User: Which surface of the target does this minibinder cover? The target is a DGPFAETKE domain-containing protein from Anaeromyxobacter, possibly just one domain of it.

Target sequence: MKYLTFMRSSESYRAAPPPQALMEAMGQFIERSFKDGVLADTGGLLPSKDGFRVRLANGKLAVTDGPFSEAKEVIGGWAVIKTATRAEALRVATEFMELHRKHWPGFEGECEVRPIEEYEPAP

Starting binder sequence: SEFMEKFNKTVRKLYRLYERYRRGEISKEEYRRELRELIREFKEEMGEPMAGALLFLLGYYLYD

Folding the sequences together gives this model.
């Protein structure tokens, strides 16, 4: 089963890189996750000020450029993970967030995990 | 491992670059340029999936 994951946090964190200890610990986590076939794809997003929304409502299209200042937290990164069970996906996301708790005291953010509908079994 | 060696080297270079910027030794434009180059070099050596992982972690961090 594949899962689409999103990392949401305050854009105020963009003022400085994450703590170096967190980056170093994440390197080990990322390498293991790729080797295990758990991390399928991933990337970072540019600031929301470089984005836009197109909304259809009441038959009308509206374009809103970023930044999305009304949102307290916005998506900063994404990943596709592949695990045998939902419980395994939860463990992976929990371990990811535990590294933040350990190496970035006071960090606040959310890892959202959504299962991807599949019409055929993954290989 | 080759990944860990290159990743840790890239992380150390990133933090040395950031410290120079924070101390005012380089401009914001110079910092941004050097950061992009560092990421480009990592991608060239390690490939798209590994570069994506680096960018994911830096997604909390902006060029602004």
């Amino acid at each position: 089963m594949k899962y689409l994951t999103f990392m949401r946090s305050s854009e105020s964190y963009r003022a400085a890189p994450p703590p170096q200890a967190l980056m170093e610990a994440m390197g080990q986590f990322i390498e293991r996750s790729f080797k295990d076939g758990v991390l399928a794809d991933t990337g970072g997003l540019l600031p929301s000020k470089d984005g836009f929304r197109v909304r259809l409502a009441n038959g009308k299209l509206a374009v809103t450029d970023g930044p999305f200042s009304e949102a307290k937290e916005v998506i900063g990164g994404w990943a596709v993970i592949k695990t045998a069970t939902r419980a395994e996906a939860l463990r992976v996301a929990t371990e990811f967030m535990e590294l933040h708790r350990k190496h970035w005291p006071g960090f606040e953010g959310e890892c959202e995990v959504r299962p991807i509908e599949e019409y055929e079994p993954a290989p | 491992s080759e990944f860990m060696e290159k990743f840790n080297k890239t992380v150390r270079k990133l933090y040395r670059l950031y410290e120079r910027y924070r101390r005012g030794e380089i401009s914001k434009e110079e910092y941004r340029r050097e950061l992009r180059e560092l990421i480009r070099e990592f991608k060239e050596e390690m490939g798209e999936p590994m570069a994506g992982a680096l960018l994911f972690l830096l997604g909390y961090y902006l060029y602004d």

Model: It covers a largely nonpolar stretch of helix, loop and sheet. The binder's first helix lies along the target's P17–P19 loop and the helix bearing M23, G27 and E31. Its third helix runs from the target's I30 and F34 across strand residues M7, G43, G77 and W78. Every structure and binding outcome here is a computational prediction, not a measurement.

User: What does Y18E do in the binder's first helix?

Model: It ranks about the same as the start, which remains the working design. Tyrosine rests against the target's A16 and P17, while glutamate keeps only P17. The ring's contact with A16 seems dispensable here.

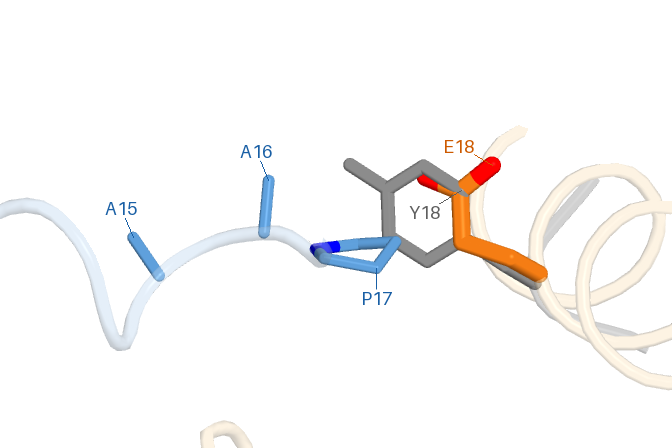
Y18E beside the target's A15, A16 and P17, with the old side chain gray, the new one orange and target residues blue. Here and below, any dashes link polar atoms that lie close in one sampled model; the discussion ignores those that don't recur across predictions.

User: And R12Y, in the same helix?

Model: Predicted binding is essentially unchanged, so the mutation is not kept. Arginine and tyrosine both just graze the target's Q20, suggesting that this position is too peripheral for the swap to matter.

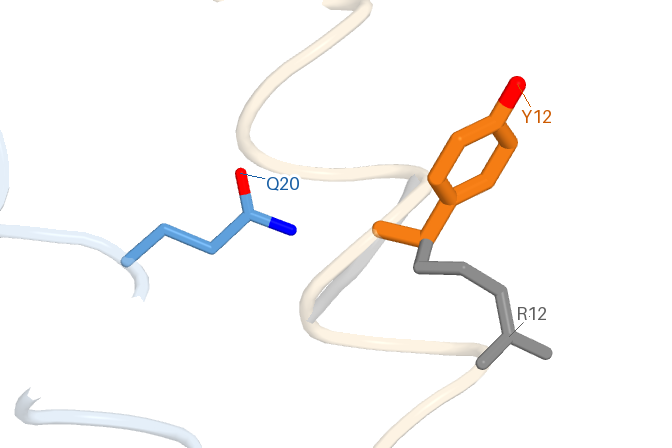
R12Y with the target's Q20.

User: How does F56L, in the third helix, fare?

Model: It ranks level with the working design and is set aside. Phenylalanine lies against the target's M7, G43, G77, W78 and F96, whereas the smaller leucine reaches only the glycines. The contacts don't explain why that loss costs so little.

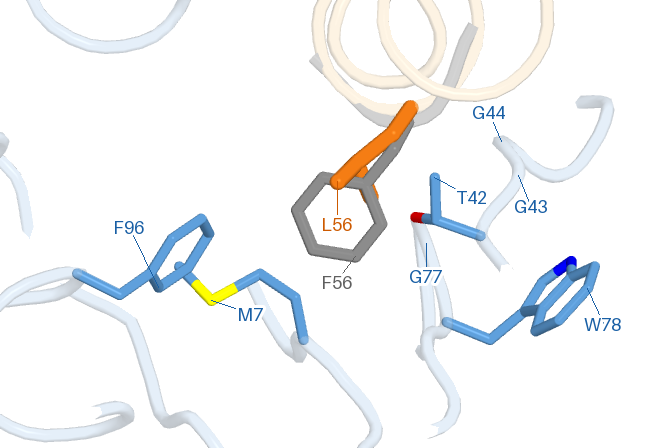
F56L among the target's M7, G43, G77, W78 and F96.

User: What about F7W, in the first helix?

Model: F7W is predicted to boost binding, and it enters the working design. Phenylalanine sits on the target's M23 and G27. Tryptophan still covers G27, reaches I30 and hydrogen-bonds to the backbone of M23. Glycine leaves room on a helix surface for a broad ring, and tryptophan has an NH donor that phenylalanine lacks, so both features plausibly help. Nearby, the binder's F3 gains contact with I30 while its L57 loses it.

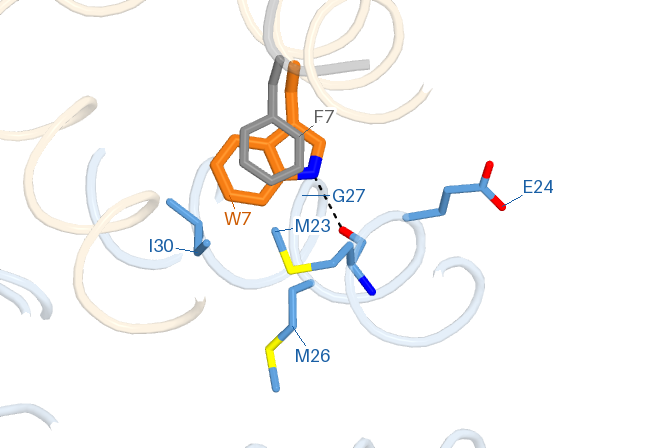
F7W against the target's M23, G27 and I30.

User: What happens with M4F, M50I and L54K together?

Model: This design ranks far worse and is dropped. The binder's F4 keeps methionine's contacts with the target's G27 and Q28, and I50 still meets F34. Lysine 54, replacing a leucine that only brushed the target's M23, forms a salt bridge with D41 and touches G43. The binder shifts, however, and its P49, A53 and F56 lose the target's F34, I30 and M7, respectively. The new charge pair may not repay that lost packing, though no single mutation can be blamed.

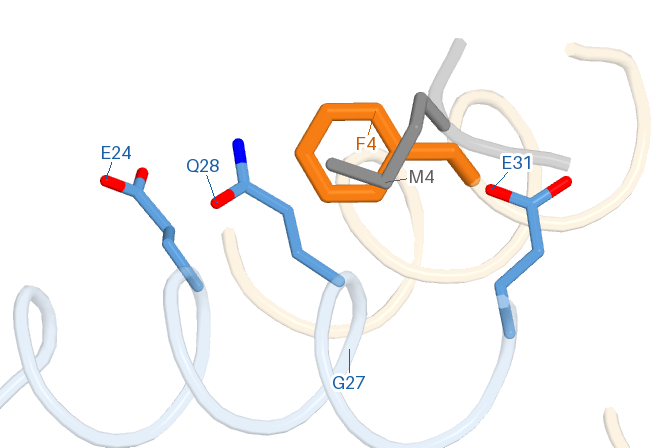
M4F near the target's G27, Q28 and E31.

User: And the combination of M4G, Y15T and G59Y?

Model: It is predicted to diminish binding, so the working design stands. Glycine at binder position 4 gives up the target's G27 and Q28. Y15 spans the target's P17–Q20 stretch and M23 and hydrogen-bonds to the P18 backbone, but threonine offers only a hydrogen bond to Q20. Y59 retains glycine's backbone bond to the target's R14. Lost packing could be responsible, as could glycine's tendency to loosen a helix.

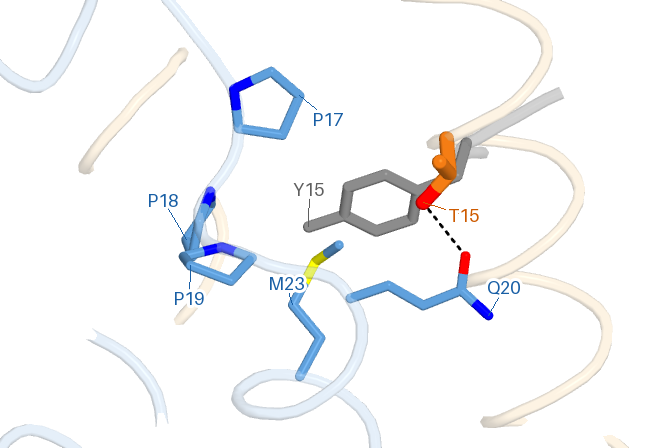
Y15T beside the target's P17, P18, P19, Q20 and M23.

User: How about P49R, G59T and Y60P, all in the third helix?

Model: Together they rank better, and all three join W7 in the working design. Arginine keeps proline's contact with the target's F34 and adds a hydrogen bond to the A40 backbone. Threonine trades glycine's backbone bond to the target's R14 for packing against G44 and L46. Proline settles on the target's G76, giving up tyrosine's contacts with M7, P18 and W104 and its hydrogen bonds to R14 and H100. The helix end may fit the sheet better this way, but the credit belongs to the group.

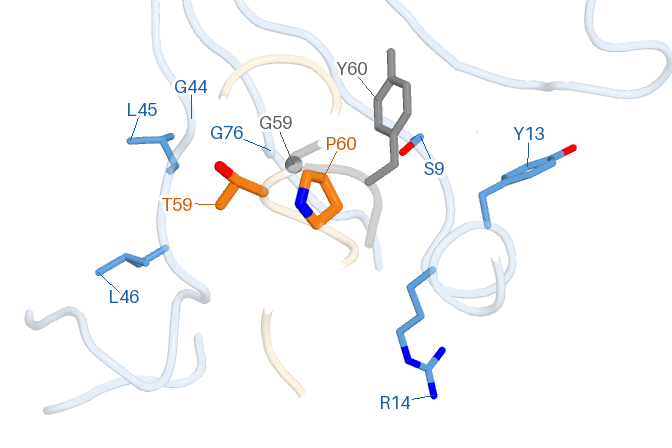
Y60P and G59T with the target's R14, G44, L46 and G76.

User: What comes of R12D, R22K and F56M?

Model: The design ranks worse and is not adopted. Binder position 12 still only skims the target's Q20, and position 22 has no lasting contact either way. Methionine 56 touches the target's G43 and G77 but loses phenylalanine's M7, W78, A79 and F96. That is a tempting explanation, although F56L shed similar contacts harmlessly in the starting design, so the cause is uncertain.

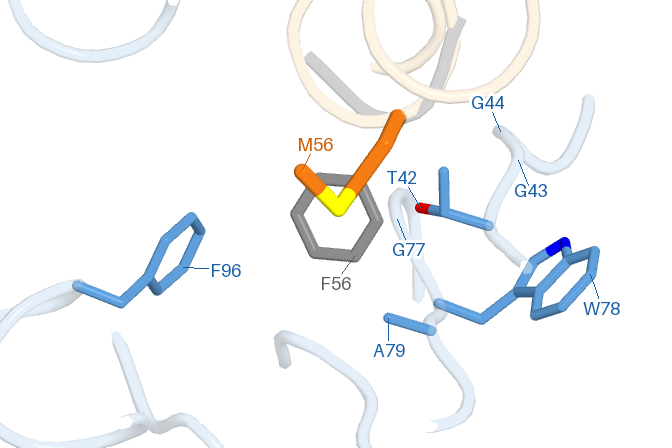
F56M among the target's G43, G77, W78, A79 and F96.

User: What do F3K, W7V and G52N do?

Model: They are predicted to diminish binding sharply and are discarded. The binder's F3 and W7 together cover the target's G27 and I30. Lysine merely grazes E31, and valine hardly reaches G27 and cannot make the hydrogen bond to M23. Asparagine 52 turns a faint contact with the target's T42 into a firmer one. Uncovering the target helix is the likeliest cost, though these mutations are not separated.

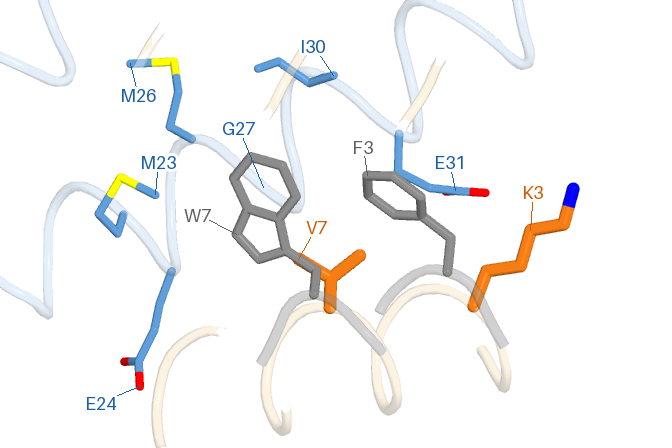
W7V and F3K along the target's M23, G27, I30 and E31.

User: And R12D with K43E and Y61W?

Model: That set ranks worse, leaving the working design as it is. Binder position 12 stays at the fringe near the target's Q20, and position 43, in the second helix, makes no steady contact before or after. Tryptophan 61 keeps tyrosine's packing on the target's R14, A16, P17 and P18, but loses Y13 and the hydrogen bond to its backbone.

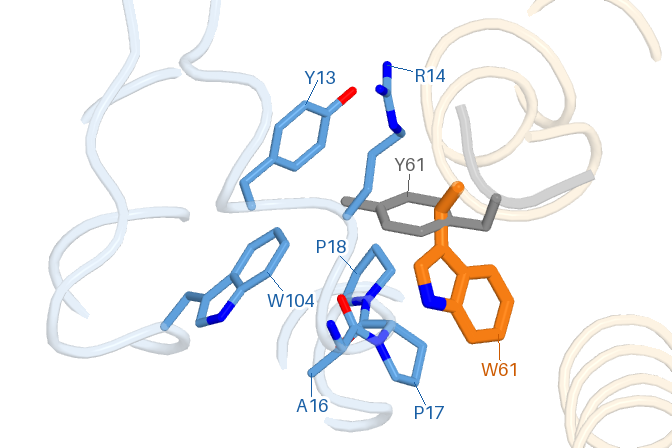
Y61W with the target's Y13, R14, A16, P17 and P18.

User: What does Y61W do alone?

Model: It too is predicted to diminish binding and is left out. Tryptophan now holds only the target's P17 and P18, and the binder's R32 comes near the like-charged target K49. Both designs with W61 lose the bond to the target's Y13 backbone, which suggests that tyrosine's shape and hydroxyl suit this spot better than a larger ring.

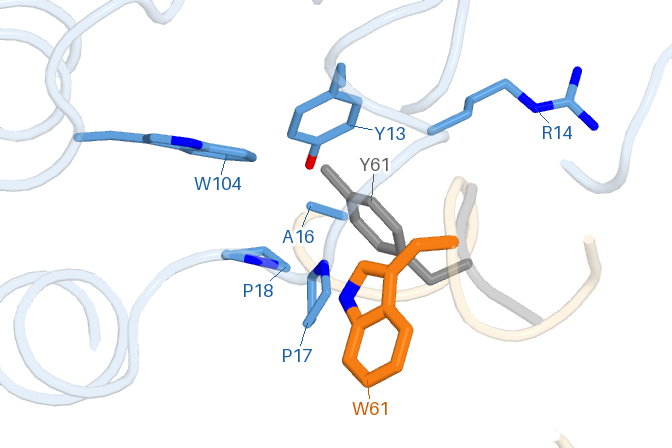
Y61W alongside the target's Y13, R14, P17 and P18.

User: How do R49I, F56L and P60L fare together?

Model: They rank worse, so none is kept. Isoleucine 49 meets the target's F34 and L39 but cannot make arginine's hydrogen bond to A40. Leucine 56 retains the target's G77 and F96 while losing M7, W78 and A79. Leucine 60 touches the target's P17 instead of G76, and the binder's Y61 loses its bond to Y13. Since F56L alone was neutral in the starting design, the other mutations may matter more.

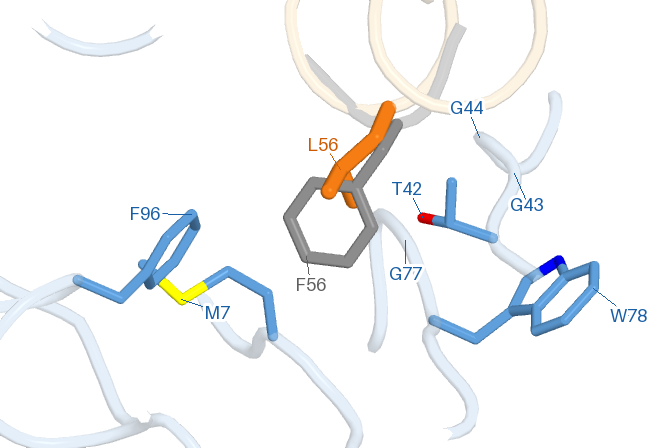
F56L near the target's M7, G77, W78 and F96.

User: What about Y18I?

Model: Y18I is predicted to diminish binding and is not carried forward. Tyrosine rests on the target's A16 and P17, but isoleucine has no steady contact at all. Glutamate kept P17 and was tolerated in the starting design, so reaching that proline may matter more than being aromatic or nonpolar.

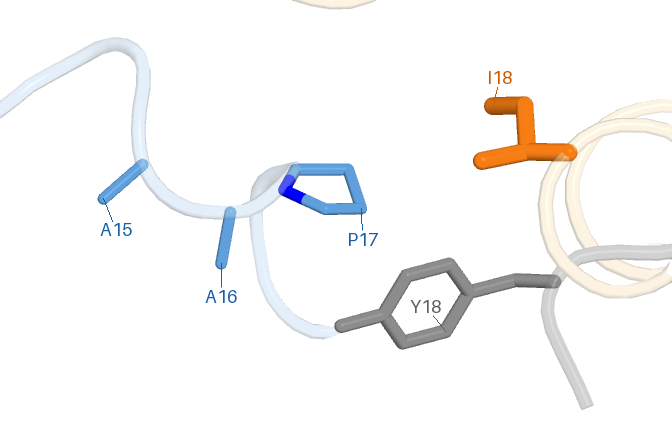
Y18I facing the target's A15, A16 and P17.

User: And M4T, Y15I and L55Y?

Model: The ranking barely moves, and the working design stays. Threonine 4 exchanges packing on the target's G27, Q28 and E31 for a hydrogen bond to E31. Isoleucine 15 keeps only the target's Q20, losing tyrosine's wider packing and its hydrogen bonds to the target backbone. Tyrosine 55 settles against the target's G43, which leucine only brushed. Gains may offset losses, but Y15 is evidently not indispensable in this combination.

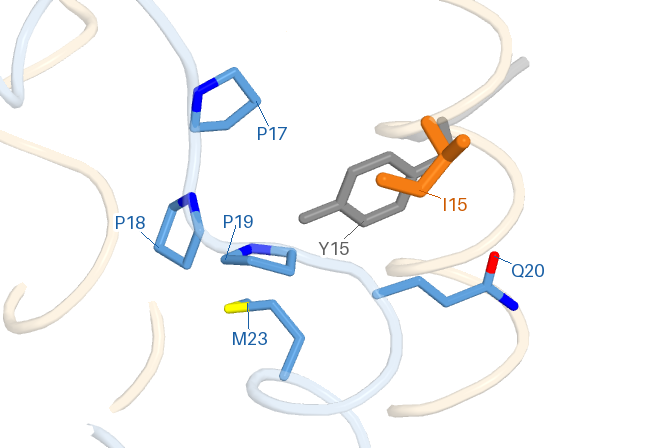
Y15I beside the target's P17, P18, P19, Q20 and M23.

User: What does V11F do in the first helix?

Model: It leaves predicted binding about where it was and is not retained. Valine and phenylalanine both contact the target's M23, but with the ring present the binder's Y15 and L58 lose that methionine. The extra bulk seems to redistribute packing without improving it.

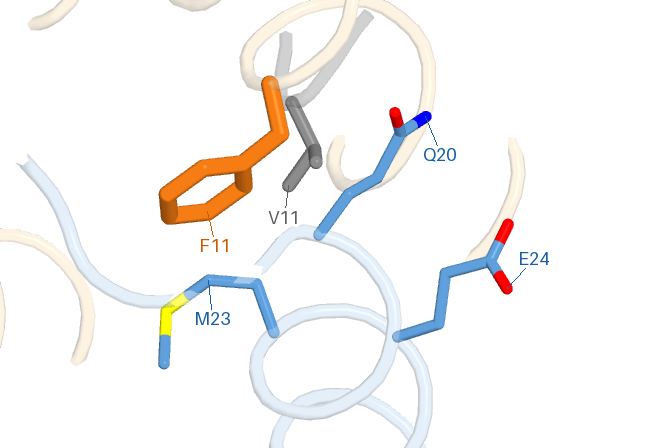
V11F near the target's Q20, M23 and E24.

User: And R49K in the binder?

Model: It ranks about the same, so arginine stays. Lysine likewise lies against the target's F34 and hydrogen-bonds to the A40 backbone. Each has a long hydrocarbon stem ending in a donor, which probably makes them interchangeable here.

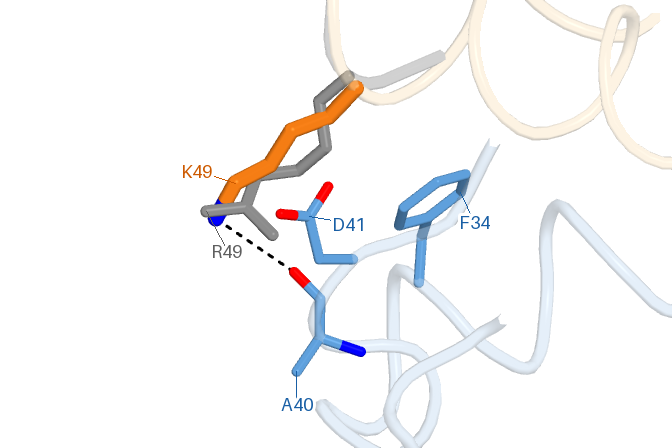
R49K with the target's F34, A40 and D41.

User: What happens with Y18M, T59P and D64P?

Model: This design ranks far worse and is rejected. Methionine 18 keeps the target's P17 but loses A16. Proline 59 leaves threonine's site on the target's G44 and L46 and touches P18 instead. At the binder's tail, proline 64 loses aspartate's faint contacts with the target's P47 and K49. Proline lacks a backbone NH, and placing one directly before the binder's P60 may distort the helix end, although this design does not isolate that effect.

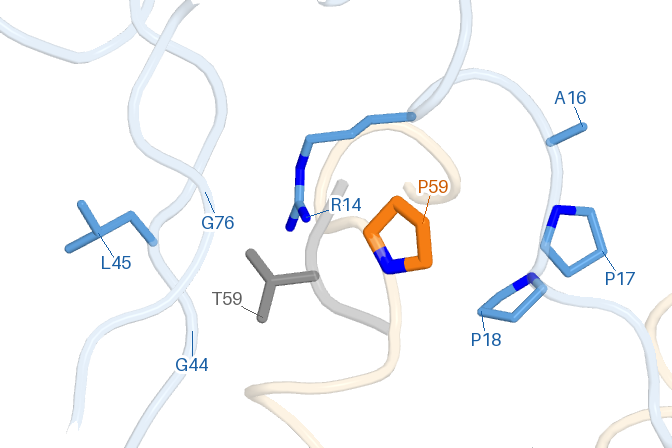
T59P with the target's P17, P18, G44 and G76.

User: How about F3M, L14P and L58I?

Model: The combination is predicted to diminish binding greatly and is not kept. Methionine 3 retains the target's E31 but loses G27 and I30. Proline 14 and isoleucine 58 only graze the target's P17 and M23, respectively, where the leucines packed. The binder's Y15 also loses its hydrogen bonds to the target backbone, while its R12 gains a salt bridge to E24. A proline in mid-helix could disrupt the whole face, though the lost ring may contribute too.

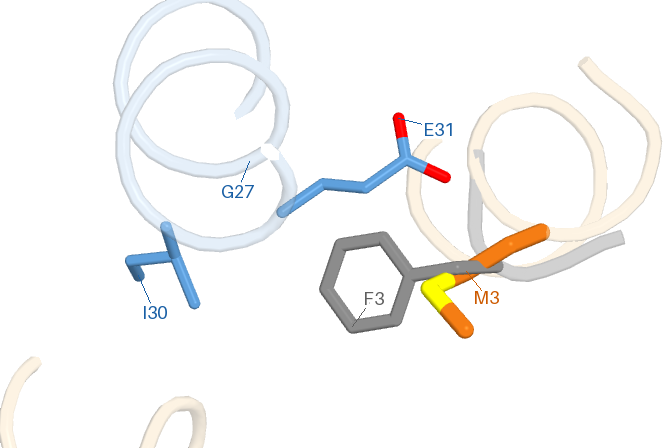
F3M against the target's G27, I30 and E31.

User: And M4I?

Model: It ranks neither better nor worse to any real degree, so methionine remains. Isoleucine touches the same target residues, G27, Q28 and E31, and appears to be an adequate substitute.

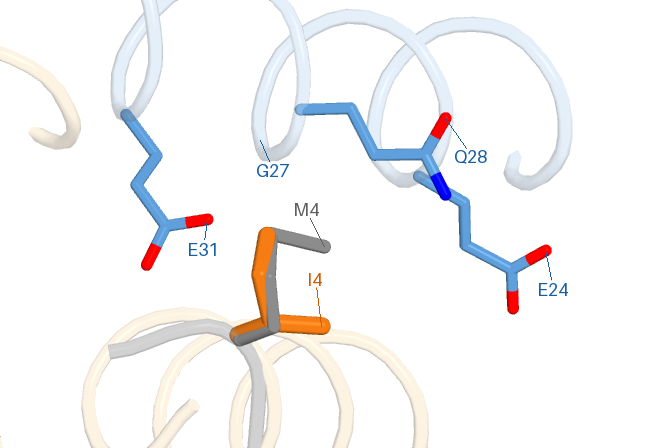
M4I beside the target's G27, Q28 and E31.

User: Which design is best overall?

Model: The working design with F7W, P49R, G59T and Y60P. It ranks far better than the start, and its interface is predicted with confidence.

Final sequence: SEFMEKWNKTVRKLYRLYERYRRGEISKEEYRRELRELIREFKEEMGERMAGALLFLLTPYLYD

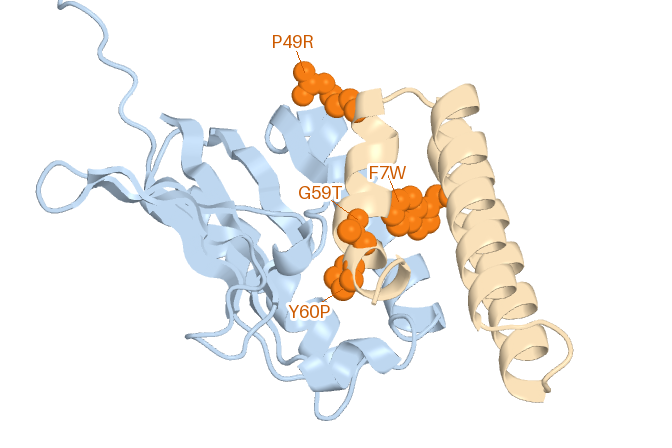
The whole final complex, with the target pale blue, the binder pale orange and side chains that differ from the start as orange spheres.

User: So what does this target want from a binder?

Model: The predictions favor broad rings over the target's G27 and I30. The clearest case is tryptophan at binder position 7, which also bonds to the M23 backbone, with support from phenylalanine at 3. Along the target's Y13–P18 stretch, they favor tyrosine at 61 and a side chain at 18 that reaches P17.

On the third helix, they favor arginine or lysine at 49, able to lie on the target's F34 and bond to A40, together with threonine at 59 and proline at 60 against the target's G44, L46 and G76. The evidence for those three is joint. Phenylalanine at 56 covers the sheet widely, though leucine is tolerated in the starting design. Binder positions 4, 11 and 12 allow some variation without predicted gain.

The predictions argue against Y61W and Y18I individually. Less directly, they warn against stripping the rings from positions 3 and 7, putting proline at 14 or 59, and accepting a new salt bridge at the expense of nonpolar packing.